Our target is PAP11, the probable plastid-lipid-associated protein 11 from the chloroplasts of Arabidopsis thaliana. The site we are looking at is assembled from helices, strands and loops, and it mixes charged, polar and hydrophobic side chains.

Here is the target's sequence: CSIFANPAQRAKRKLLELISEEDRGLRTQKDPKKRDEIVNAIESMTVIGRSSITTDDSLSATWRLLWTTEKEQLFIIEKAGLFGTTAGDVLQVIDVNKRILNNVITFPPDGVFFVRSDIDIASPQRVNFRFNSAVLRGKNWELPLPPFGKGWFENVYMDGEIRVAKDIRGDYLIVDRAPYNWTESFV

And here is our starting binder, an antibody Fv: VH: QVQLQESGPGLVKPSQTLSLTCTVSGYTFTSYYIHWVRQAPGQGLEWMGSINPSGGSTSYNQKFKDRLTISKDTSKNQVVLTMTNMDPVDTATYYCARDSGYDLFYYGMDVWGHGTLVTVSS VL: DIVMTQTPLSLPVTPGEPASISCRASQSVDDYLAWYQQKPGQAPRLLIYDASNRATGIPPRFSGSGYGTDFTLTINNIESEDAAYYFCQQYDNWPYTFGEGTKVEIK

Predicted complex (target, then binder):
Amino acid sequence: CSIFANPAQRAKRKLLELISEEDRGLRTQKDPKKRDEIVNAIESMTVIGRSSITTDDSLSATWRLLWTTEKEQLFIIEKAGLFGTTAGDVLQVIDVNKRILNNVITFPPDGVFFVRSDIDIASPQRVNFRFNSAVLRGKNWELPLPPFGKGWFENVYMDGEIRVAKDIRGDYLIVDRAPYNWTESFV
Amino acid sequence: QVQLQESGPGLVKPSQTLSLTCTVSGYTFTSYYIHWVRQAPGQGLEWMGSINPSGGSTSYNQKFKDRLTISKDTSKNQVVLTMTNMDPVDTATYYCARDSGYDLFYYGMDVWGHGTLVTVSS
Amino acid sequence: DIVMTQTPLSLPVTPGEPASISCRASQSVDDYLAWYQQKPGQAPRLLIYDASNRATGIPPRFSGSGYGTDFTLTINNIESEDAAYYFCQQYDNWPYTFGEGTKVEIK
Repeated sequence: CSIFANPAQRAKRKLLELISEEDRGLRTQKDPKKRDEIVNAIESMTVIGRSSITTDDSLSATWRLLWTTEKEQLFIIEKAGLFGTTAGDVLQVIDVNKRILNNVITFPPDGVFFVRSDIDIASPQRVNFRFNSAVLRGKNWELPLPPFGKGWFENVYMDGEIRVAKDIRGDYLIVDRAPYNWTESFV
Repeated sequence: QVQLQESGPGLVKPSQTLSLTCTVSGYTFTSYYIHWVRQAPGQGLEWMGSINPSGGSTSYNQKFKDRLTISKDTSKNQVVLTMTNMDPVDTATYYCARDSGYDLFYYGMDVWGHGTLVTVSS
Repeated sequence: DIVMTQTPLSLPVTPGEPASISCRASQSVDDYLAWYQQKPGQAPRLLIYDASNRATGIPPRFSGSGYGTDFTLTINNIESEDAAYYFCQQYDNWPYTFGEGTKVEIK
């Protein structure tokens, strides 16, 4: 182990501690003081990540949600119980070379909601996306949903473990690299 | 029937704090972002910041970061702009506006309040 | 901040004829660009989003085009009610910024 942590390692540890018990953001929705602490910690990560390239091949991964302010994801996670299930891992599956991003919400054992998107790299930290299609799938059935919309997000910090992003609406996303790869056929 | 209405003082003295309220009706308060935009007399529009009323997260124009706070009161369907240390250059009509976007998207501000003129003078 | 420059700043028009307003961004904003109309004493009204898509309820005589740094709002078949200020707005980068406005007035 390290005899000392550099400032970047300390800032990262603080951020991860702040989000660790916030139920991926559900608790933070009800606690503006805690949200402000997390946002301030994100700003520290933004300063550290300034000028880095966060859109190279290392962006290609299965990313797993740790914390977000995005109201639509949080609504789906919160309301999963109304349908007799709980939300499992919430994922962003990115392949920069194939120019795709899939947003995935899992509902174990067999359910999944996912949105397929095209992406393009707009700058060293910025990704544009456009939704192509959406699907809600259970064990023996599938319901296609109409695709709509486009936007962008900026990866303000990325390393071998986590990624911190801000989007066109000003929402935040913190994810880590999942210990597995998710594919559409896996579900 | 979607309506936004700004309310607050029309006159503020230099160095005082401005508090403006945007009251919304005709739609689900937590479903749409609210923006604040101001317009000095005879001049163009300046975006000040926005709030996601579902979770209260905010984005600010860096120009105002040190003195601007945007907050919400869900029980009253209200968004509140608070700006400290007012100066005569802050004299403007202040608008709240609803974001017409969906989820991560921004499609412009489709519904605006009527605006409230705030004059900053001794 | 991305500076949005509109030309012309004043545009006298004749009813029944087309009019065009140009908006130039100081850096590429892709198609993250909206147009608004503002009549005296009124709040702005959204006309166009994503450079070329008409907002709900906007007549087809309004159209937008452009990508990157150069954008155009076209008003075909000008009507007297179209006399107003017109503003472009980029939402490619924070802070969101507006052009200075173009005053369209009937000759």

Every structure and every effect on binding that follows is a computed estimate, presumably a sensible one, and nothing has been measured. Binder residues carry the label VH or VL and are numbered sequentially along each chain, while unlabelled residues belong to the target. At the outset, the Fv has no reliable predicted position on PAP11.

We begin with VH p.Asp103Tyr, in CDR-H3, together with VL p.Asp30Ser and VL p.Asp31Ser, in CDR-L1. Adding these to the binder should make binding weaker. They remove three negative charges and add an aromatic ring, but neither this design nor its parent is placed firmly enough for contacts to explain the result. We keep the starting design.

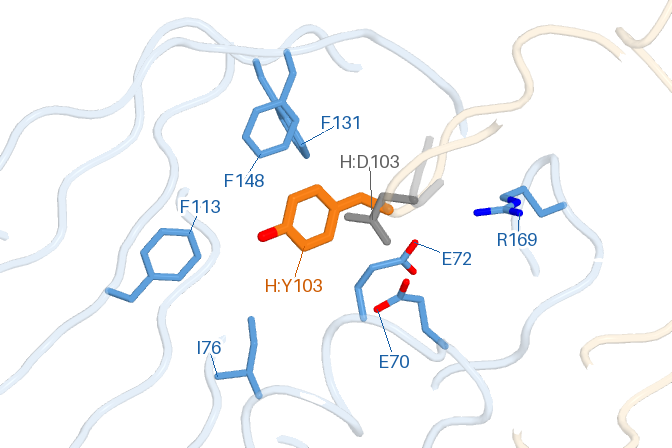
Here is VH p.Asp103Tyr, with the old side chain in gray, the new one in orange, and target residues including Glu72, Ile76 and Phe113 in blue. Here and below, any dashes link polar atoms that lie close in one sampled model; the discussion ignores those that don't recur across predictions.

When you put VH p.Asp103Ser into the binder, again with VL p.Asp30Ser and VL p.Asp31Ser, predicted affinity for the target falls. A small polar residue in CDR-H3 also leaves the placement uncertain. Simply shedding these three charges does not seem to be enough, and the starting design stays.

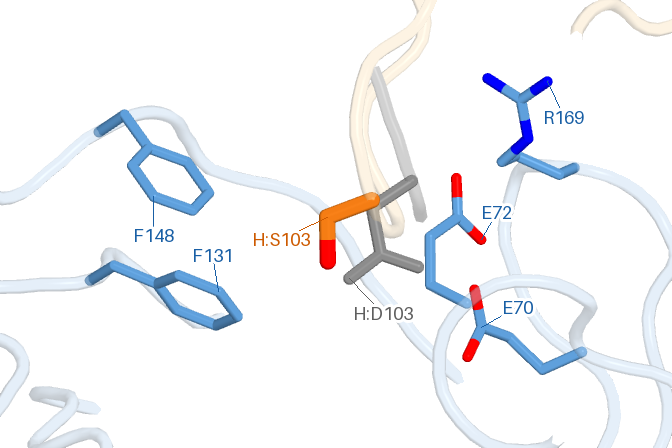
VH p.Asp103Ser is shown with the target's Glu70, Glu72, Phe131, Phe148 and Arg169.

Next comes VH p.Ser57Asp, in CDR-H2, with VL p.Asp30Ser and VL p.Asp31Ser. This variant's modelled grip on the target is looser than the starting design's. One loop gains an acid as another loses two, but without a trustworthy pose we cannot say which matters. We set it aside.

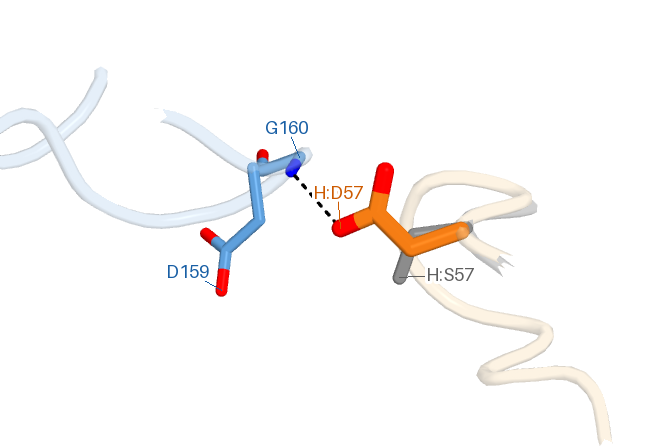
VH p.Ser57Asp appears with the target's Asp159 and Gly160, the old binder laid onto the new pose.

If the binder takes on VH p.Ser31Asp alone, in CDR-H1, its engagement with the target is expected to be impaired. The Fv still has no settled position, so there are no contacts to interpret, and we leave this mutation behind.

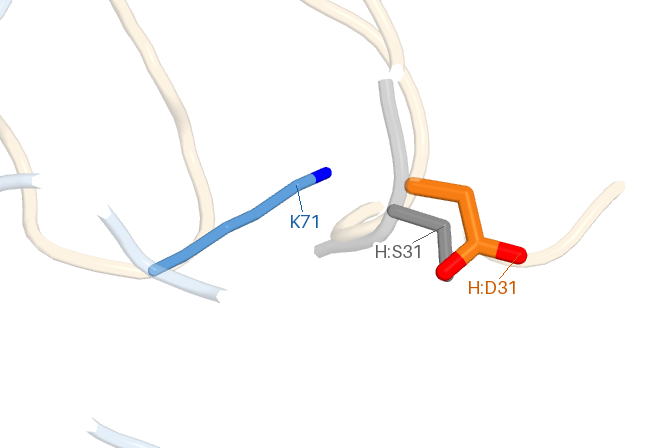
VH p.Ser31Asp is drawn with the target's Lys71.

Adding VH p.Asp103Trp to the binder should make binding tighter. Where the aspartate gave no dependable pose, we now have one to read. The tryptophan lies against Glu72, Gln73 and Ile76 in a helical stretch and Phe113 on a strand, with backbone hydrogen bonds to Glu72 and Arg169. The likely explanation is that a broad indole ring covers hydrophobic surface, whereas an aspartate would cover little and bring its charge close to Glu72. This becomes the best design so far.

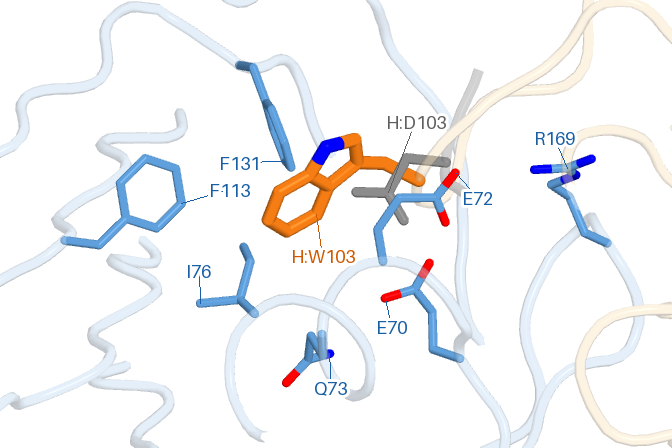
VH p.Asp103Trp is shown among target residues including Glu72, Gln73, Ile76, Phe113 and Arg169.

When you put VH p.Tyr33Glu, VL p.Tyr91Val and VL p.Tyr96Gly into that binder, predicted affinity falls steeply. Look at what the tyrosines do in the parent. VH Tyr33, in CDR-H1, rests on Lys71, Arg169 and Asp171 and hydrogen bonds to Asp171. In CDR-L3, VL Tyr91 touches Ile168 and makes a backbone hydrogen bond to Trp152, while VL Tyr96 bonds to the backbone of Ile168. With all three replaced, the pose becomes unreliable. Lost ring surface and a glutamate near Asp171 are plausible causes, though we cannot separate them. The tyrosines stay.

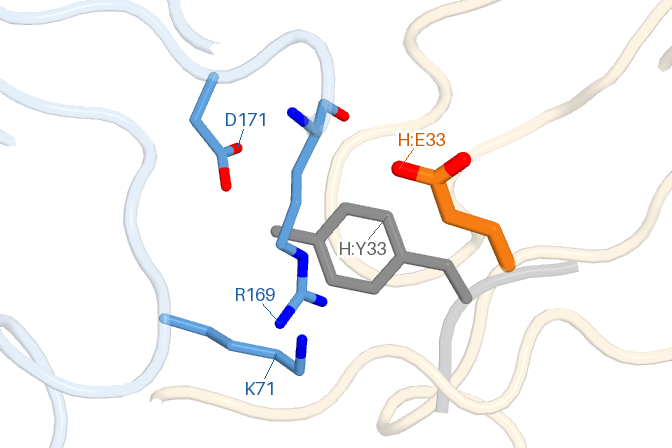
VH p.Tyr33Glu is drawn with the target's Lys71, Arg169 and Asp171.

Now take VH p.Trp103Asn with VL p.Asp30Ser and VL p.Asp31Ser. This variant's computed grip is far looser than that of the best design so far, and it has no clear placement. Asparagine is probably too small and polar to stand in for the indole on Ile76 and Phe113. But we also give up VL Asp30, which hydrogen bonds to Asn128, and VL Asp31, which forms a salt bridge with Lys150, so this design alone cannot assign the blame. Nothing is carried forward.

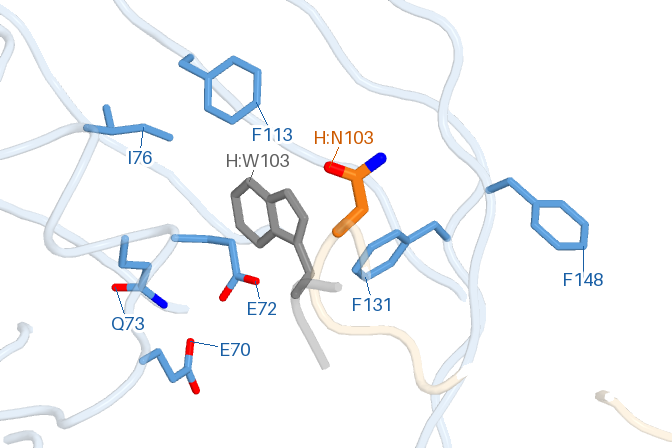
VH p.Trp103Asn appears with target residues including Glu72, Ile76, Phe113 and Phe148.

If the binder instead takes on VH p.Trp103Arg, with VL p.Asp30Ser and VL p.Asp31Ser, its engagement is predicted to be severely impaired. The same contacts are at stake, and again no convincing pose remains. Arginine is large, but it is flexible and charged, which suggests that bulk alone cannot replace a flat hydrophobic ring. We keep the tryptophan design.

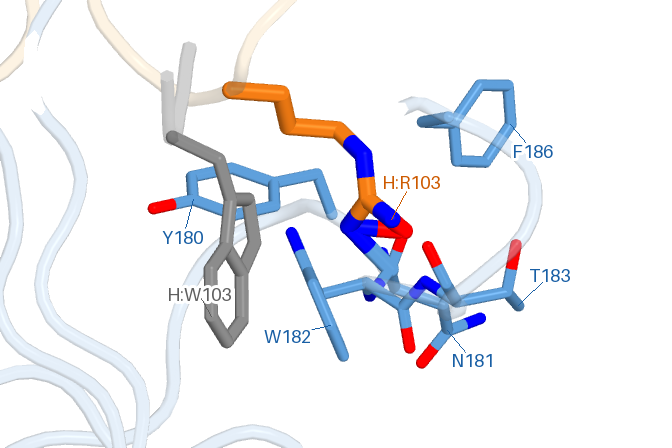
With the old binder laid onto the new pose, VH p.Trp103Arg is shown with target residues including Tyr180, Trp182 and Phe186.

Adding VH p.Ser57Tyr, VL p.Asp30Ser and VL p.Asp31Ser to the binder should make binding tighter. VH Ser57 touches only Thr69, whereas the tyrosine also reaches Arg35, Val39 and Trp67. VL Ser31 trades the salt bridge with Lys150 for a hydrogen bond, and VL Ser30 lets go of Asn128 without finding a steady partner. Elsewhere, VH Tyr102 meets Glu72, VH Ser54 leaves Lys71, and VL Tyr91 and VL Trp94 lose their contacts with Trp152.

The tyrosine's wider reach is an attractive explanation, although it is not tested alone. We also learn that the VL serines can be tolerated, which points toward the missing tryptophan in the previous two designs. All three mutations go into the best design so far.

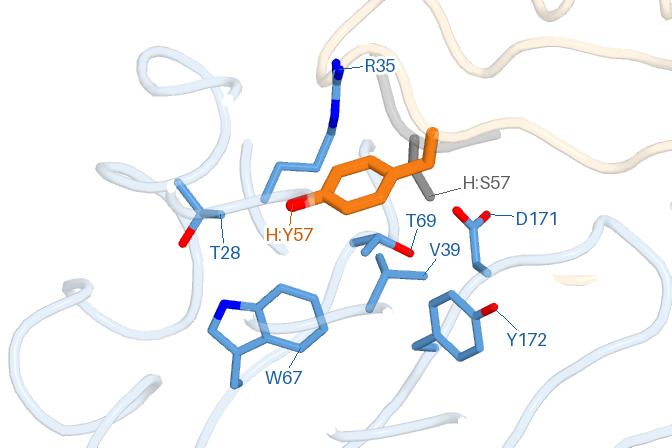
VH p.Ser57Tyr is shown with target residues including Arg35, Val39, Trp67 and Thr69.

When you put VH p.Gly55Tyr into this binder, computed affinity drops sharply. The glycine, also in CDR-H2, makes a backbone hydrogen bond to Arg35, and with tyrosine there the Fv can no longer be placed with confidence. Perhaps there is no room for a ring, or perhaps the loop needs a backbone shape that only glycine adopts easily. We keep the glycine.

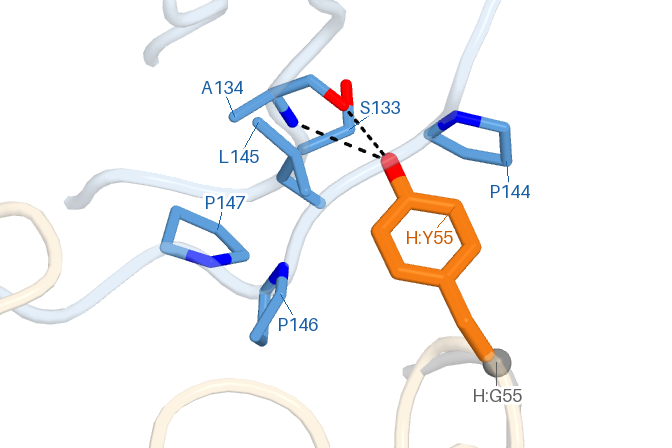
VH p.Gly55Tyr appears with the target's Ser133, Ala134 and Pro144 to Pro147, the old binder superposed on the new pose.

We return to VH p.Ser31Asp, now on the best design so far. This variant's predicted grip is much looser than before. The serine makes a backbone hydrogen bond to Lys71, and you might expect an acid to suit a nearby lysine, yet the pose becomes uncertain. The contacts do not tell us why. Aspartate here is disfavored in both backgrounds, so the serine remains.

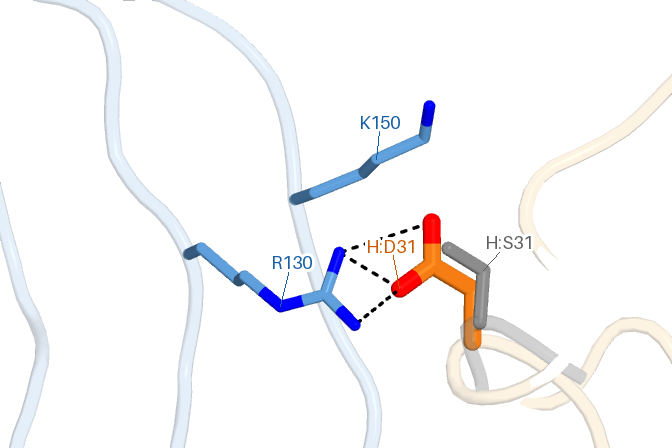
VH p.Ser31Asp is drawn with the target's Arg130 and Lys150, the old binder laid onto the new pose.

If the binder takes on VH p.Ser59Asn and VH p.Trp103Tyr, its engagement is expected to be greatly impaired. In CDR-H2, VH Ser59 only grazes Gly170, while the asparagine hydrogen bonds to Lys166. VH Tyr103 keeps Glu72, Gln73 and Phe148 and picks up the target's Asn103 and Val115, but it loses the tryptophan's contacts with Glu70, Ile76 and Phe113 and the backbone hydrogen bond to Arg169. Other contacts rearrange too, with VH Phe105 leaving Phe131 and VH Ser54 losing a hydrogen bond to Gln29. I suspect the smaller, more polar ring fits this patch poorly, although the asparagine may contribute. Neither mutation is kept.

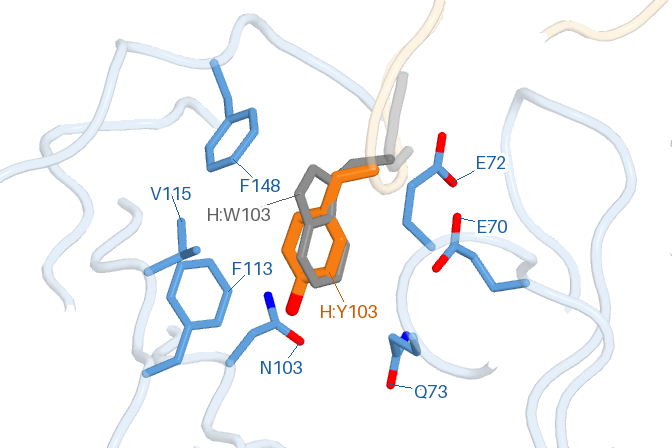
VH p.Trp103Tyr is shown with target residues including Glu72, Gln73, Asn103, Phe113, Val115 and Phe148.

Adding VH p.Leu104Phe, VL p.Tyr32Trp and VL p.Asp92Asn should make binding tighter. In CDR-H3, the leucine sits against Phe129 and Asp167; the phenylalanine keeps Phe129 and exchanges Asp167 for Glu70, Gln73 and Phe131. In CDR-L1, the tryptophan retains the tyrosine's hydrogen bond to Asn128 and its packing against Gly151, Trp152 and Ile168. It gives up a bond to the Gly151 backbone but spreads onto Asn128 and Lys150. In CDR-L3, VL Asn92 replaces a salt bridge to Arg126 with a hydrogen bond and loses a backbone bond to Trp152, while VL Tyr91 regains one.

Among other shifts, VH Tyr106 reaches Ile168 and VH Phe105 loses a backbone bond to Arg169. Broader aromatic packing plausibly outweighs the polar losses, but no single mutation can claim the credit. We carry all three forward.

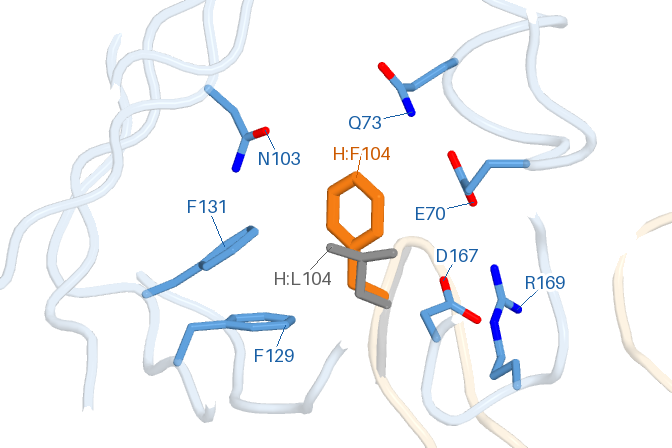
VH p.Leu104Phe appears with target residues including Glu70, Gln73, Phe129, Phe131 and Asp167.

When you put VH p.Ser54Asp into that binder, predicted affinity falls. Either residue at this CDR-H2 position makes a backbone hydrogen bond to Gln29 and leans on Lys71, and the new charge gains no salt bridge. Farther away, VH Tyr107 loses its hydrogen bond to the Phe148 backbone and VL Asn92 loses one to Arg126, while VH Tyr107 and VL Trp94 gain some packing. The local contacts do not explain the result, though partly burying an unpaired charge could be costly. The serine stays.

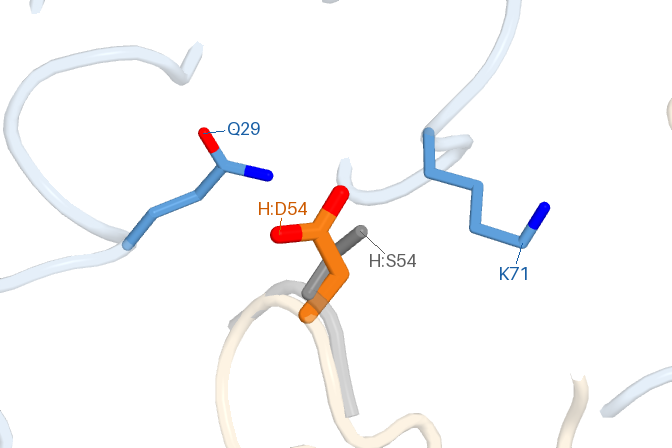
VH p.Ser54Asp is drawn with the target's Gln29 and Lys71.

The best design overall therefore carries p.Ser57Tyr, p.Asp103Trp and p.Leu104Phe in VH, and p.Asp30Ser, p.Asp31Ser, p.Tyr32Trp and p.Asp92Asn in VL. It is predicted to bind far better than the starting design, with a confidently modelled interface.

Here is its sequence: VH: QVQLQESGPGLVKPSQTLSLTCTVSGYTFTSYYIHWVRQAPGQGLEWMGSINPSGGYTSYNQKFKDRLTISKDTSKNQVVLTMTNMDPVDTATYYCARDSGYWFFYYGMDVWGHGTLVTVSS VL: DIVMTQTPLSLPVTPGEPASISCRASQSVSSWLAWYQQKPGQAPRLLIYDASNRATGIPPRFSGSGYGTDFTLTINNIESEDAAYYFCQQYNNWPYTFGEGTKVEIK

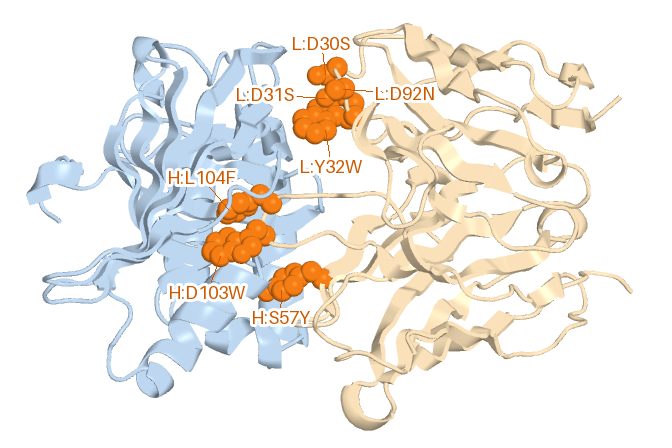
The whole complex shows the target in pale blue and the binder in pale orange, with side chains that differ from the start as orange spheres.

So what does PAP11 want from a binder? The predictions favor an aromatic CDR-H3, above all tryptophan at VH position 103, against Ile76, Phe113 and Phe148. That is the one improvement we can trace to a single mutation. Beside it, VH Phe104 and VH Phe105 cover Phe129 and Phe131. The favored combinations also place VH Tyr57 against Val39 and Trp67, and VL Trp32 against Trp152 and Ile168. Around these, they retain tyrosines at VH position 33 and VL positions 91 and 96, and accept neutral polar residues at VL positions 30, 31 and 92, which in the final model hydrogen bond to Asn128, Lys150 and Arg126 respectively.

The predictions argue against smaller or charged replacements for VH Trp103, against stripping out those three tyrosines together, and against a bulky ring in place of VH Gly55. And at VH positions 31 and 54 they favor serine over aspartate, however inviting the target's nearby Lys71 may look.